Target, the BFN domain-containing protein from Nitrospirota: MWVQMYVNTILFDSRNSSYIVVLRDESGKKILPIWIGAAEGNSIALAMSNVKPARPLTHDLITGIFDRLEVEVSRVVVSDLIESTFYASLYLLHNNKEFHIDSRPSDAIAVAIRTGAPIFVEEEVLAKQDSSTIDSWMKNLGEGGSSGGGGPEYNA
Starting binder, a 73-residue minibinder: QSEREREEIRRLIEEFIRFLREEFRRYGVDNPESERLLERFESIIEENAKSVEQVRDIQEIFYYILMQILRHQ

The predicted pose of the binder on its target:
Amino acid sequence: MWVQMYVNTILFDSRNSSYIVVLRDESGKKILPIWIGAAEGNSIALAMSNVKPARPLTHDLITGIFDRLEVEVSRVVVSDLIESTFYASLYLLHNNKEFHIDSRPSDAIAVAIRTGAPIFVEEEVLAKQDSSTIDSWMKNLGEGGSSGGGGPEYNA
Amino acid sequence: QSEREREEIRRLIEEFIRFLREEFRRYGVDNPESERLLERFESIIEENAKSVEQVRDIQEIFYYILMQILRHQ
């Protein structure tokens, strides 16, 4: 079963050179923080602020291709959490046929914001916030002392 | 925004970090790792909050994370 969520905020973690995208449901009681990479996080942050960069980002190119080919993004789903890695699906409609594509949550969310598609999370993902999820949070928050390293790739 | 709002933000962050430190102490996990986590929370809030409303939103998120951590102790 799916819970509809929205991007509540996106936080920059300069120590890891990464971002935390925070999903929240309408009630505000269900929260899902996801650590994502710098490029994808910047893309989400710019889209949320309605800032148009001088050059199209990768996600602008992707949505431009969808628009040119008359492909609709119907929804995105954060579908699983396996060994501290989040998985997502990007659902597409073209010529009355539905397709889905495996995606990193960061890319799926970046596309959803740009297209206005609703974001869902599987209830099982929210229920799996357990010791492995906590270990991932502790690692990302505790390890942020390396200035030269990229953030962990939890979405890839 | 104004210098007054920036000072209010700093005050709210400092109060929140003191509150979280007391929570760690009460749960018996006051150690170098928990202090590092608090420093990380403080740094992230300072870096991202541009208004009192944003401070409150971020505090709620980090309190949620803290409670998840403490429940798994």

The binder lies against a mostly nonpolar patch of the target. Strands supply Leu11, Phe12, Val22, Ile31, Pro33 and Trp35, and a helix adds Ile134, Trp137 and Met138, with Leu141 in the loop just after it. Charged target residues sit among them: Asp13, Arg15, Arg24 and Asp130. The binder meets this surface with its second and third helices. Its Leu37, Phe41, Ile44, Ile58, Ile61, Phe62, Ile65 and Ile69 cover nonpolar ground, while Arg40 pairs with target Asp13 and Glu60 with target Arg24.

Every structure and binding outcome here is a computed estimate; none has been measured in a laboratory. The starting design is the first current lead, and a variant replaces it only if it is predicted to bind better.

## Position 64, beside Ile31

Should I expect tyrosine 64 to lysine, on the binder's third helix, to boost binding? No, expect a steep decline, by prediction. In the current lead, Tyr64 packs against target Ile31 and hydrogen-bonds to target Gln129. With Lys64, the model no longer settles on a trustworthy placement of the binder, so there are no new contacts to read. A likely reason is that a charged chain is a poor partner for nonpolar Ile31. The starting design remains the lead.

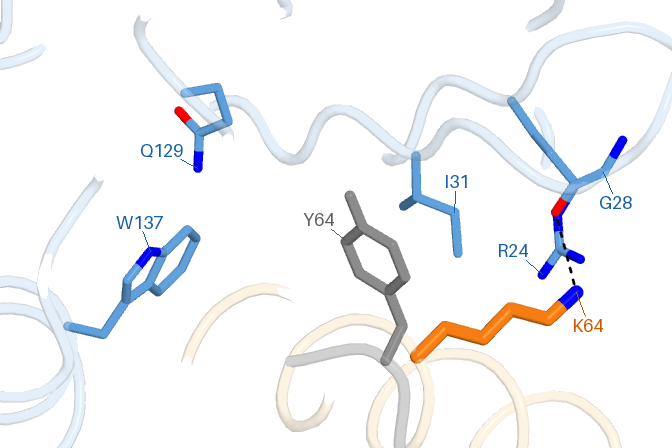
Tyrosine 64 to lysine (old side chain gray, new one orange), with target residues Ile31, Gln129 and Trp137 among those in blue. Here and below, any dashes link polar atoms that lie close in one sampled model; only those that persist from model to model count as bonds in the text.

## Position 65, between Pro33 and Trp137

What's the effect of isoleucine 65 to alanine on binding to the target? Negative, by prediction. Ile65, on the third helix, packs on target Pro33 and Trp137; Ala65 keeps only Trp137. The whole binder also shifts, and Gln68 loses its contacts with target Ile134 and Trp137. Alanine is probably too small to fill the space here. The lead is unchanged.

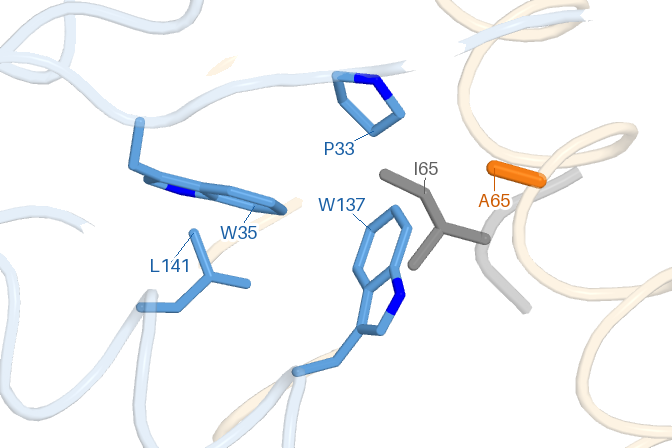
Isoleucine 65 to alanine, with target residues Pro33, Trp35, Trp137 and Leu141.

## Position 68, near the target's helix

Would the glutamine 68 to asparagine variant be preferred over the current lead for engaging the target? No; the two are predicted to bind about equally. Gln68 packs on target Ile134 and Trp137, and the shorter Asn68 reaches only Ile134. The lost contact seems to carry little weight, perhaps because neither polar side chain is a strong match for these nonpolar neighbors. The lead stays.

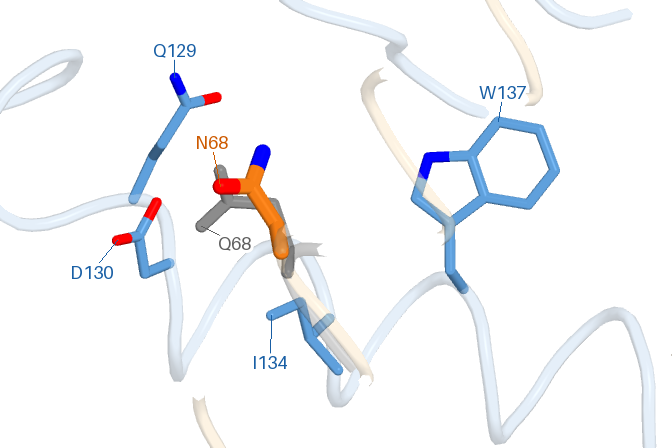
Glutamine 68 to asparagine, with target residues Gln129, Asp130, Ile134 and Trp137.

## Positions 47 and 57, two large aromatics

Does binding survive glutamate 47 to phenylalanine together with aspartate 57 to tryptophan intact? No, it is predicted to weaken. Glu47, on the second helix, hydrogen-bonds to target Ser14, both to its side chain and to its backbone. Phe47 gives up those bonds and packs on Phe12 and Ser14 instead. Position 57 has no steady target contact before or after. Losing the polar match to Ser14 may matter, but the two replacements are not separated. The lead holds.

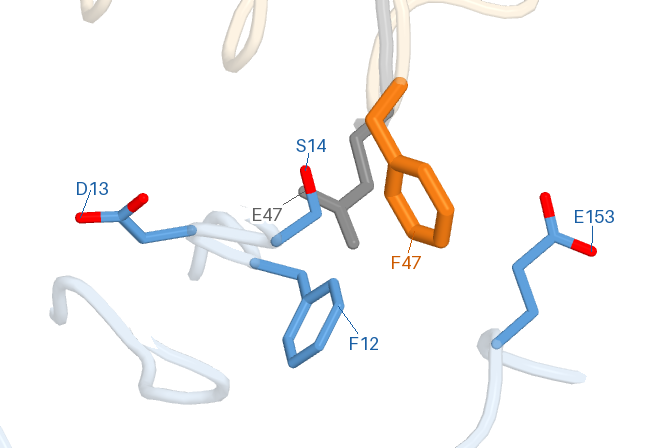
Glutamate 47 to phenylalanine, with target residues Phe12, Asp13 and Ser14.

## Positions 37 and 40, around Leu141

Briefly: leucine 37 to phenylalanine with arginine 40 to glutamine, and binding? The pair is predicted to impair it. Phe37 gains contacts, packing on target Trp137 and Met138 as well as Leu141. Arg40 had a salt bridge with target Asp13, a hydrogen bond to the backbone of Leu141 and packing on Arg15 and Leu141. Gln40 keeps a hydrogen bond to Asp13 and packs on Trp137. The uncharged glutamine cannot form the salt bridge, a possible cause, though the larger Phe37 could also be to blame. The lead is not replaced.

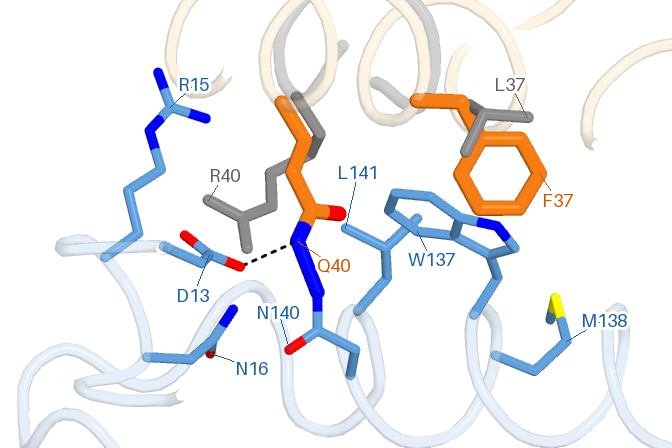
Arginine 40 to glutamine and leucine 37 to phenylalanine, with target residues Asp13, Arg15, Trp137, Met138 and Leu141.

## Positions 40 and 64, one charge reversed

Should I expect arginine 40 to glutamate with tyrosine 64 to phenylalanine to boost binding? No, a decline is predicted. Glu40 now sits near target Asp13, where two negative charges should repel, though it also packs on Trp137 and hydrogen-bonds to target Asn16. Phe64 still packs on Ile31 but has no hydroxyl to bond with Gln129. The binder shifts as well. The charge clash is a plausible cause, but this variant alone cannot assign it. The lead carries on.

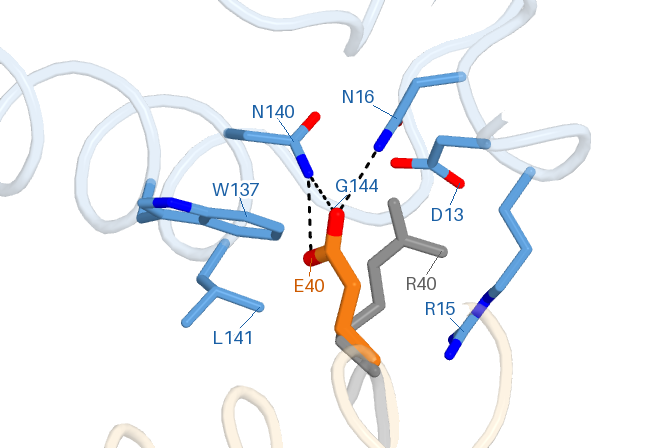
Arginine 40 to glutamate, with target residues Asp13, Arg15, Asn16, Trp137 and Leu141.

## Positions 40 and 57, charge removed from both

What's the effect of arginine 40 to methionine with aspartate 57 to asparagine on binding to the target? Positive, by prediction. Met40 gives up the salt bridge with Asp13 and packs on target Trp35, Trp137 and Leu141. Asn57, on the third helix, gains a hydrogen bond to target Asn8, where Asp57 had no steady contact. A flexible nonpolar chain plausibly suits the nonpolar group around Trp137, but the credit could belong to either replacement or both. This variant becomes the current lead, with Met40 and Asn57 carried forward.

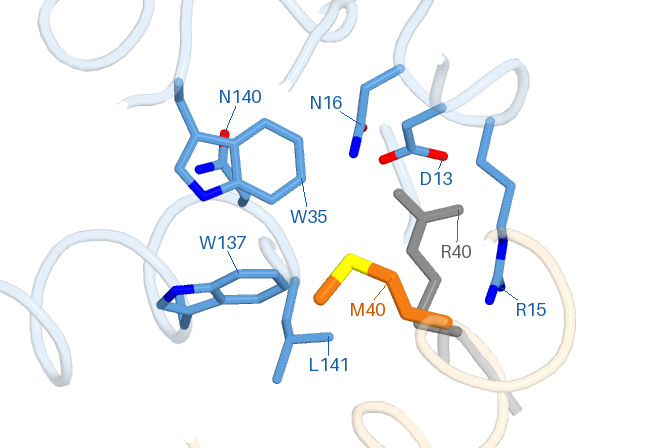
Arginine 40 to methionine, with target residues Asp13, Trp35, Trp137 and Leu141.

## Positions 57 and 58, near Asn8 and Leu11

Would the variant with asparagine 57 to tyrosine and isoleucine 58 to phenylalanine be preferred over the current lead for engaging the target? No, the lead is predicted to bind far better. Asn57 hydrogen-bonds to target Asn8, and Ile58 packs on target Leu11. With both replaced, the model finds no dependable placement. Two larger side chains side by side may simply not fit, though which one does the harm is unknown. The lead keeps Asn57 and Ile58.

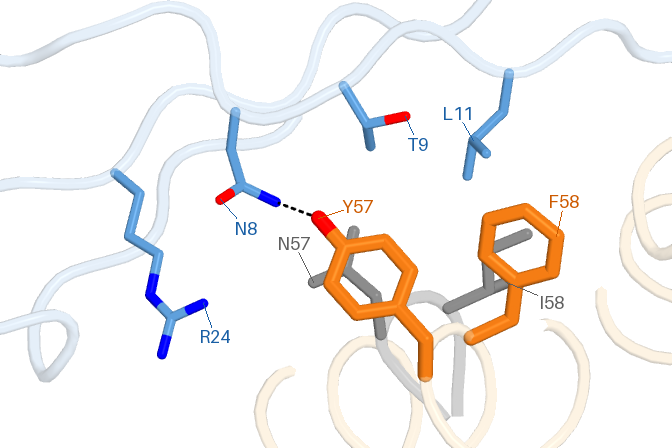
Asparagine 57 to tyrosine and isoleucine 58 to phenylalanine, with target residues Asn8, Thr9, Leu11 and Arg24.

## Position 65 again, one carbon fewer

Does binding survive isoleucine 65 to valine intact? Yes, and it is predicted to improve. Val65 still packs on target Trp137 but no longer on Pro33. The listed contacts therefore don't explain the gain. Val65 is bulkier than the alanine tried earlier, so a middling size may suit this spot. Val65 joins the current lead.

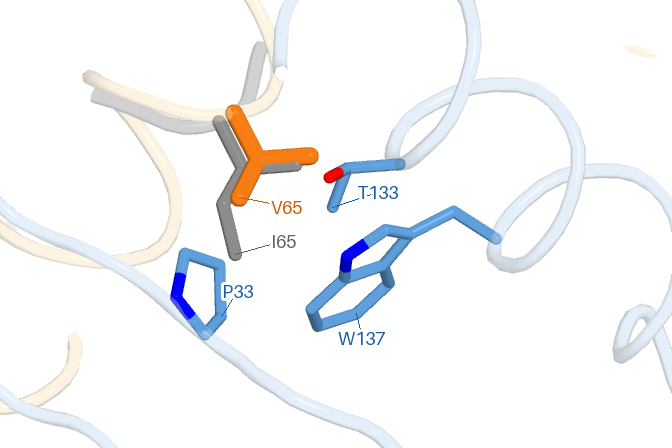
Isoleucine 65 to valine, with target residues Pro33, Thr133 and Trp137.

## Position 60, facing Arg24

Briefly: glutamate 60 to lysine, and binding? The replacement is predicted to impair it severely. Glu60, on the third helix, forms a salt bridge with target Arg24. Lys60 would bring a positive charge to a positive partner, and the model loses any convincing placement of the binder. Repulsion in place of attraction is the likely reason. The lead keeps Glu60.

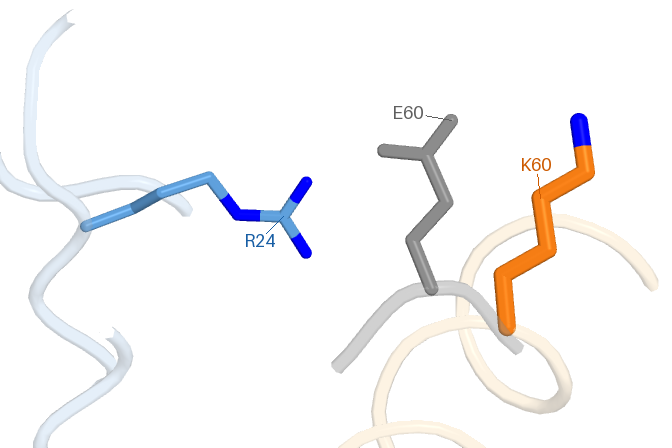
Glutamate 60 to lysine, with target residue Arg24.

## Positions 44 and 68, new nonpolar shapes

Should I expect isoleucine 44 to leucine with glutamine 68 to methionine to boost binding? Yes, a boost is predicted. Leu44, on the second helix, trades target Leu11 for Trp137 while staying against Asp13. In the current lead Gln68 touches only Gln129; Met68 packs on Gln129, Asp130, Thr133 and Ile134. Elsewhere, His72 gains a hydrogen bond to Asp130, while Tyr64 loses its bond to Gln129. Methionine's long nonpolar chain may account for the wider contact at 68, but the gain belongs to the pair. Leu44 and Met68 enter the current lead.

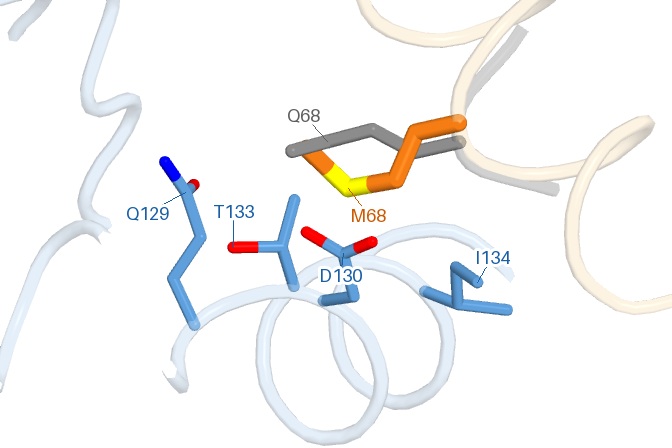
Glutamine 68 to methionine, with target residues Gln129, Asp130, Thr133 and Ile134.

## Positions 27 and 72, the first helix and the far end

What's the effect of tyrosine 27 to histidine with histidine 72 to alanine on binding to the target? Neutral, by prediction. Position 27, on the first helix, has no steady target contact either way. His72 hydrogen-bonds to target Asp130 and packs on it and Ile134; Ala72 only grazes Ile134. Those contacts at the end of the third helix seem to add little, unless the change at 27 offsets their loss. The lead stands.

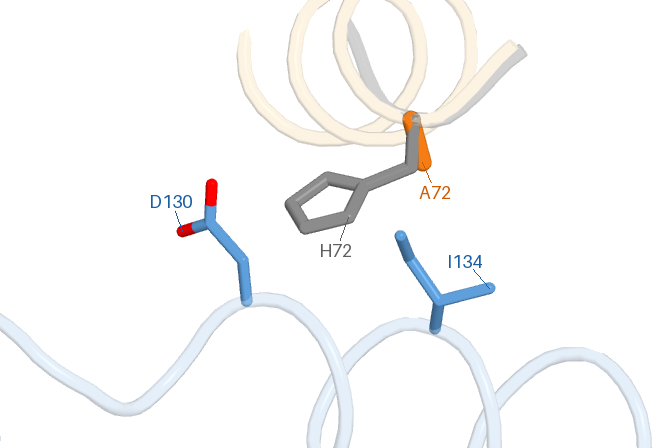
Histidine 72 to alanine, with target residues Asp130 and Ile134.

## Position 43, between two charges

Would the serine 43 to arginine variant be preferred over the current lead for engaging the target? No; neither is predicted to bind better. Ser43, on the second helix, makes only slight contact with target Arg15. Arg43 forms a salt bridge with Asp13 but also sits near the like charge of Arg15. Attraction and repulsion may roughly cancel. Ser43 stays in the lead.

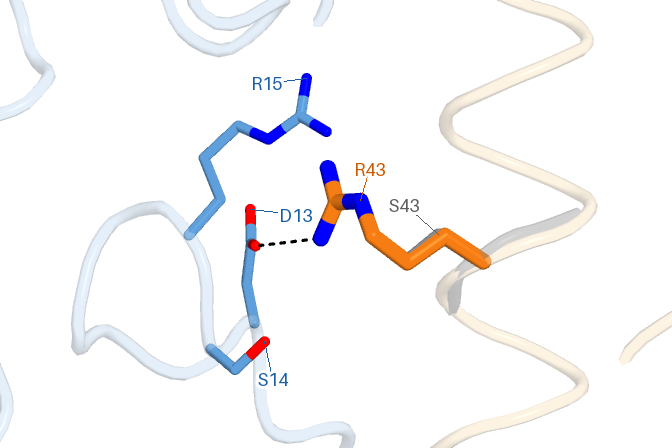
Serine 43 to arginine, with target residues Asp13, Ser14 and Arg15.

## Position 69, against Ile134 and Met138

Does binding survive isoleucine 69 to phenylalanine intact? Yes, it is predicted to hold steady, without improving. Ile69, on the third helix, packs on target Ile134 and Met138, and Phe69 packs on the same two. Both side chains are nonpolar, which probably explains the tolerance. The lead retains Ile69.

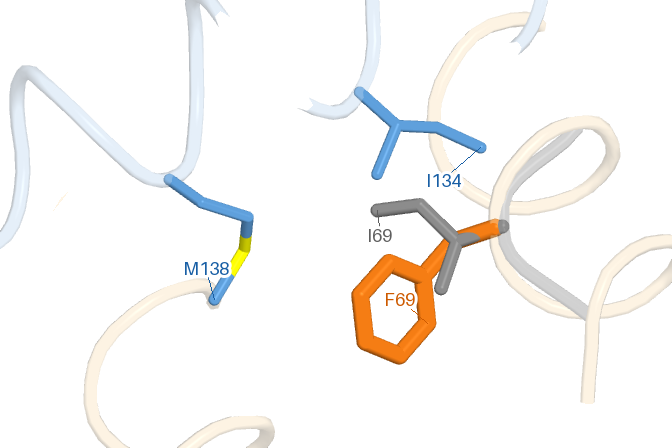
Isoleucine 69 to phenylalanine, with target residues Ile134 and Met138.

## Positions 43 and 64, with the hydroxyl gone

Briefly: serine 43 to arginine with tyrosine 64 to phenylalanine, and binding? No real effect is predicted. Arg43 again pairs with target Asp13 beside Arg15. Phe64 packs on Ile31 just as Tyr64 does, and in this lead Tyr64 has no hydrogen bond to lose. An aromatic ring seems to be enough at 64. The lead is unaltered.

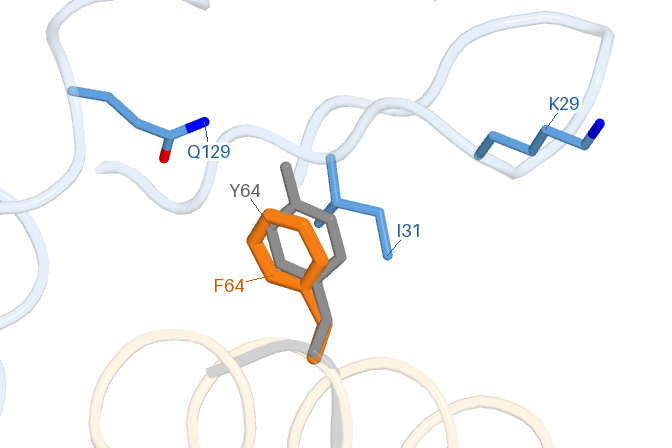
Tyrosine 64 to phenylalanine, with target residues Lys29, Ile31 and Gln129.

## Positions 37 and 47, two branched side chains

Should I expect leucine 37 to isoleucine with glutamate 47 to valine to boost binding? No, a decline is predicted. Ile37 keeps target Leu141 but exchanges Trp137 for Met138. Val47 loses the hydrogen bonds to Ser14 and makes only faint contact with Phe12 and Ser14. Valine's nonpolar side chain cannot replace those bonds, a possible reason, though Ile37 may share the blame. The lead keeps Leu37 and Glu47.

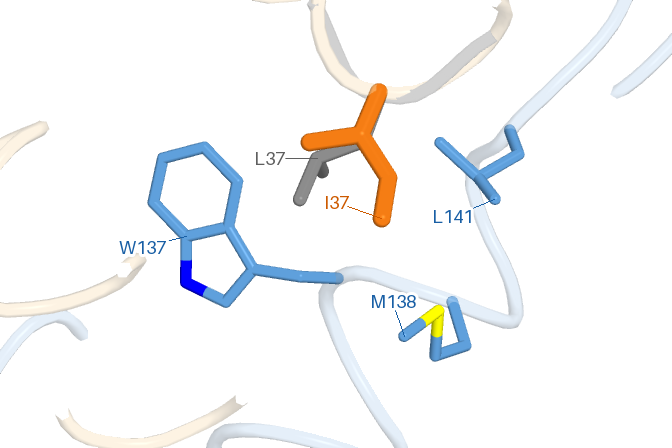
Leucine 37 to isoleucine, with target residues Trp137, Met138 and Leu141.

## The best design and what the target wants

The overall best carries Met40, Leu44, Asn57, Val65 and Met68, and is predicted to bind far better than the starting design.

Final binder: QSEREREEIRRLIEEFIRFLREEFRRYGVDNPESERLLEMFESLIEENAKSVEQVRNIQEIFYYVLMMILRHQ

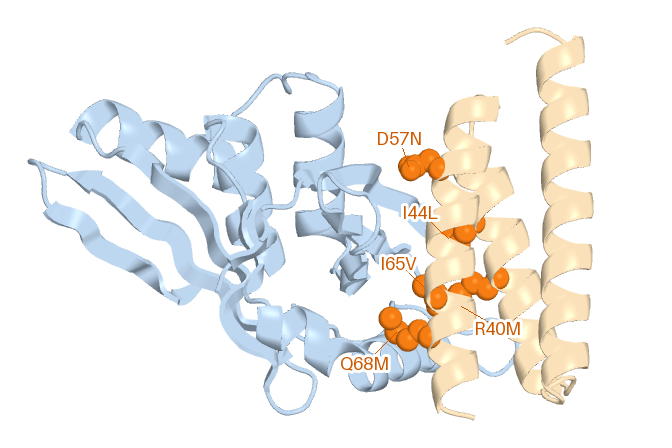
The whole final complex, target pale blue and binder pale orange, with the side chains that differ from the start as orange spheres.

The predictions favor a binder whose second and third helices present a nonpolar face to this target, with a few well-placed polar groups.

Around target Trp137 and Leu141, they favor leucine at 37 and 44 and methionine at 40, though each was tested only alongside another replacement. At 65, valine is favored over isoleucine, and alanine looks too small. Methionine at 68 offers broad contact with the target's helix, although its gain came together with Leu44. Position 64 wants an aromatic ring against Ile31, while 69 accepts either isoleucine or phenylalanine.

Among the polar positions, 60 has the clearest need: a negative charge facing Arg24. Glutamate at 47 is favored for its bonds to Ser14, since both nonpolar variants there were predicted to be weaker, each with a second change. Asparagine at 57 can reach Asn8. Positions 43 and 72 look forgiving.

What to avoid is a positive charge at 60, lysine at 64, and probably a negative charge at 40 near Asp13. Enlarging 57 and 58 together also looks unwise. More contacts or an added salt bridge did not reliably bring a better prediction, so each replacement is best judged by how well it suits its immediate neighbors.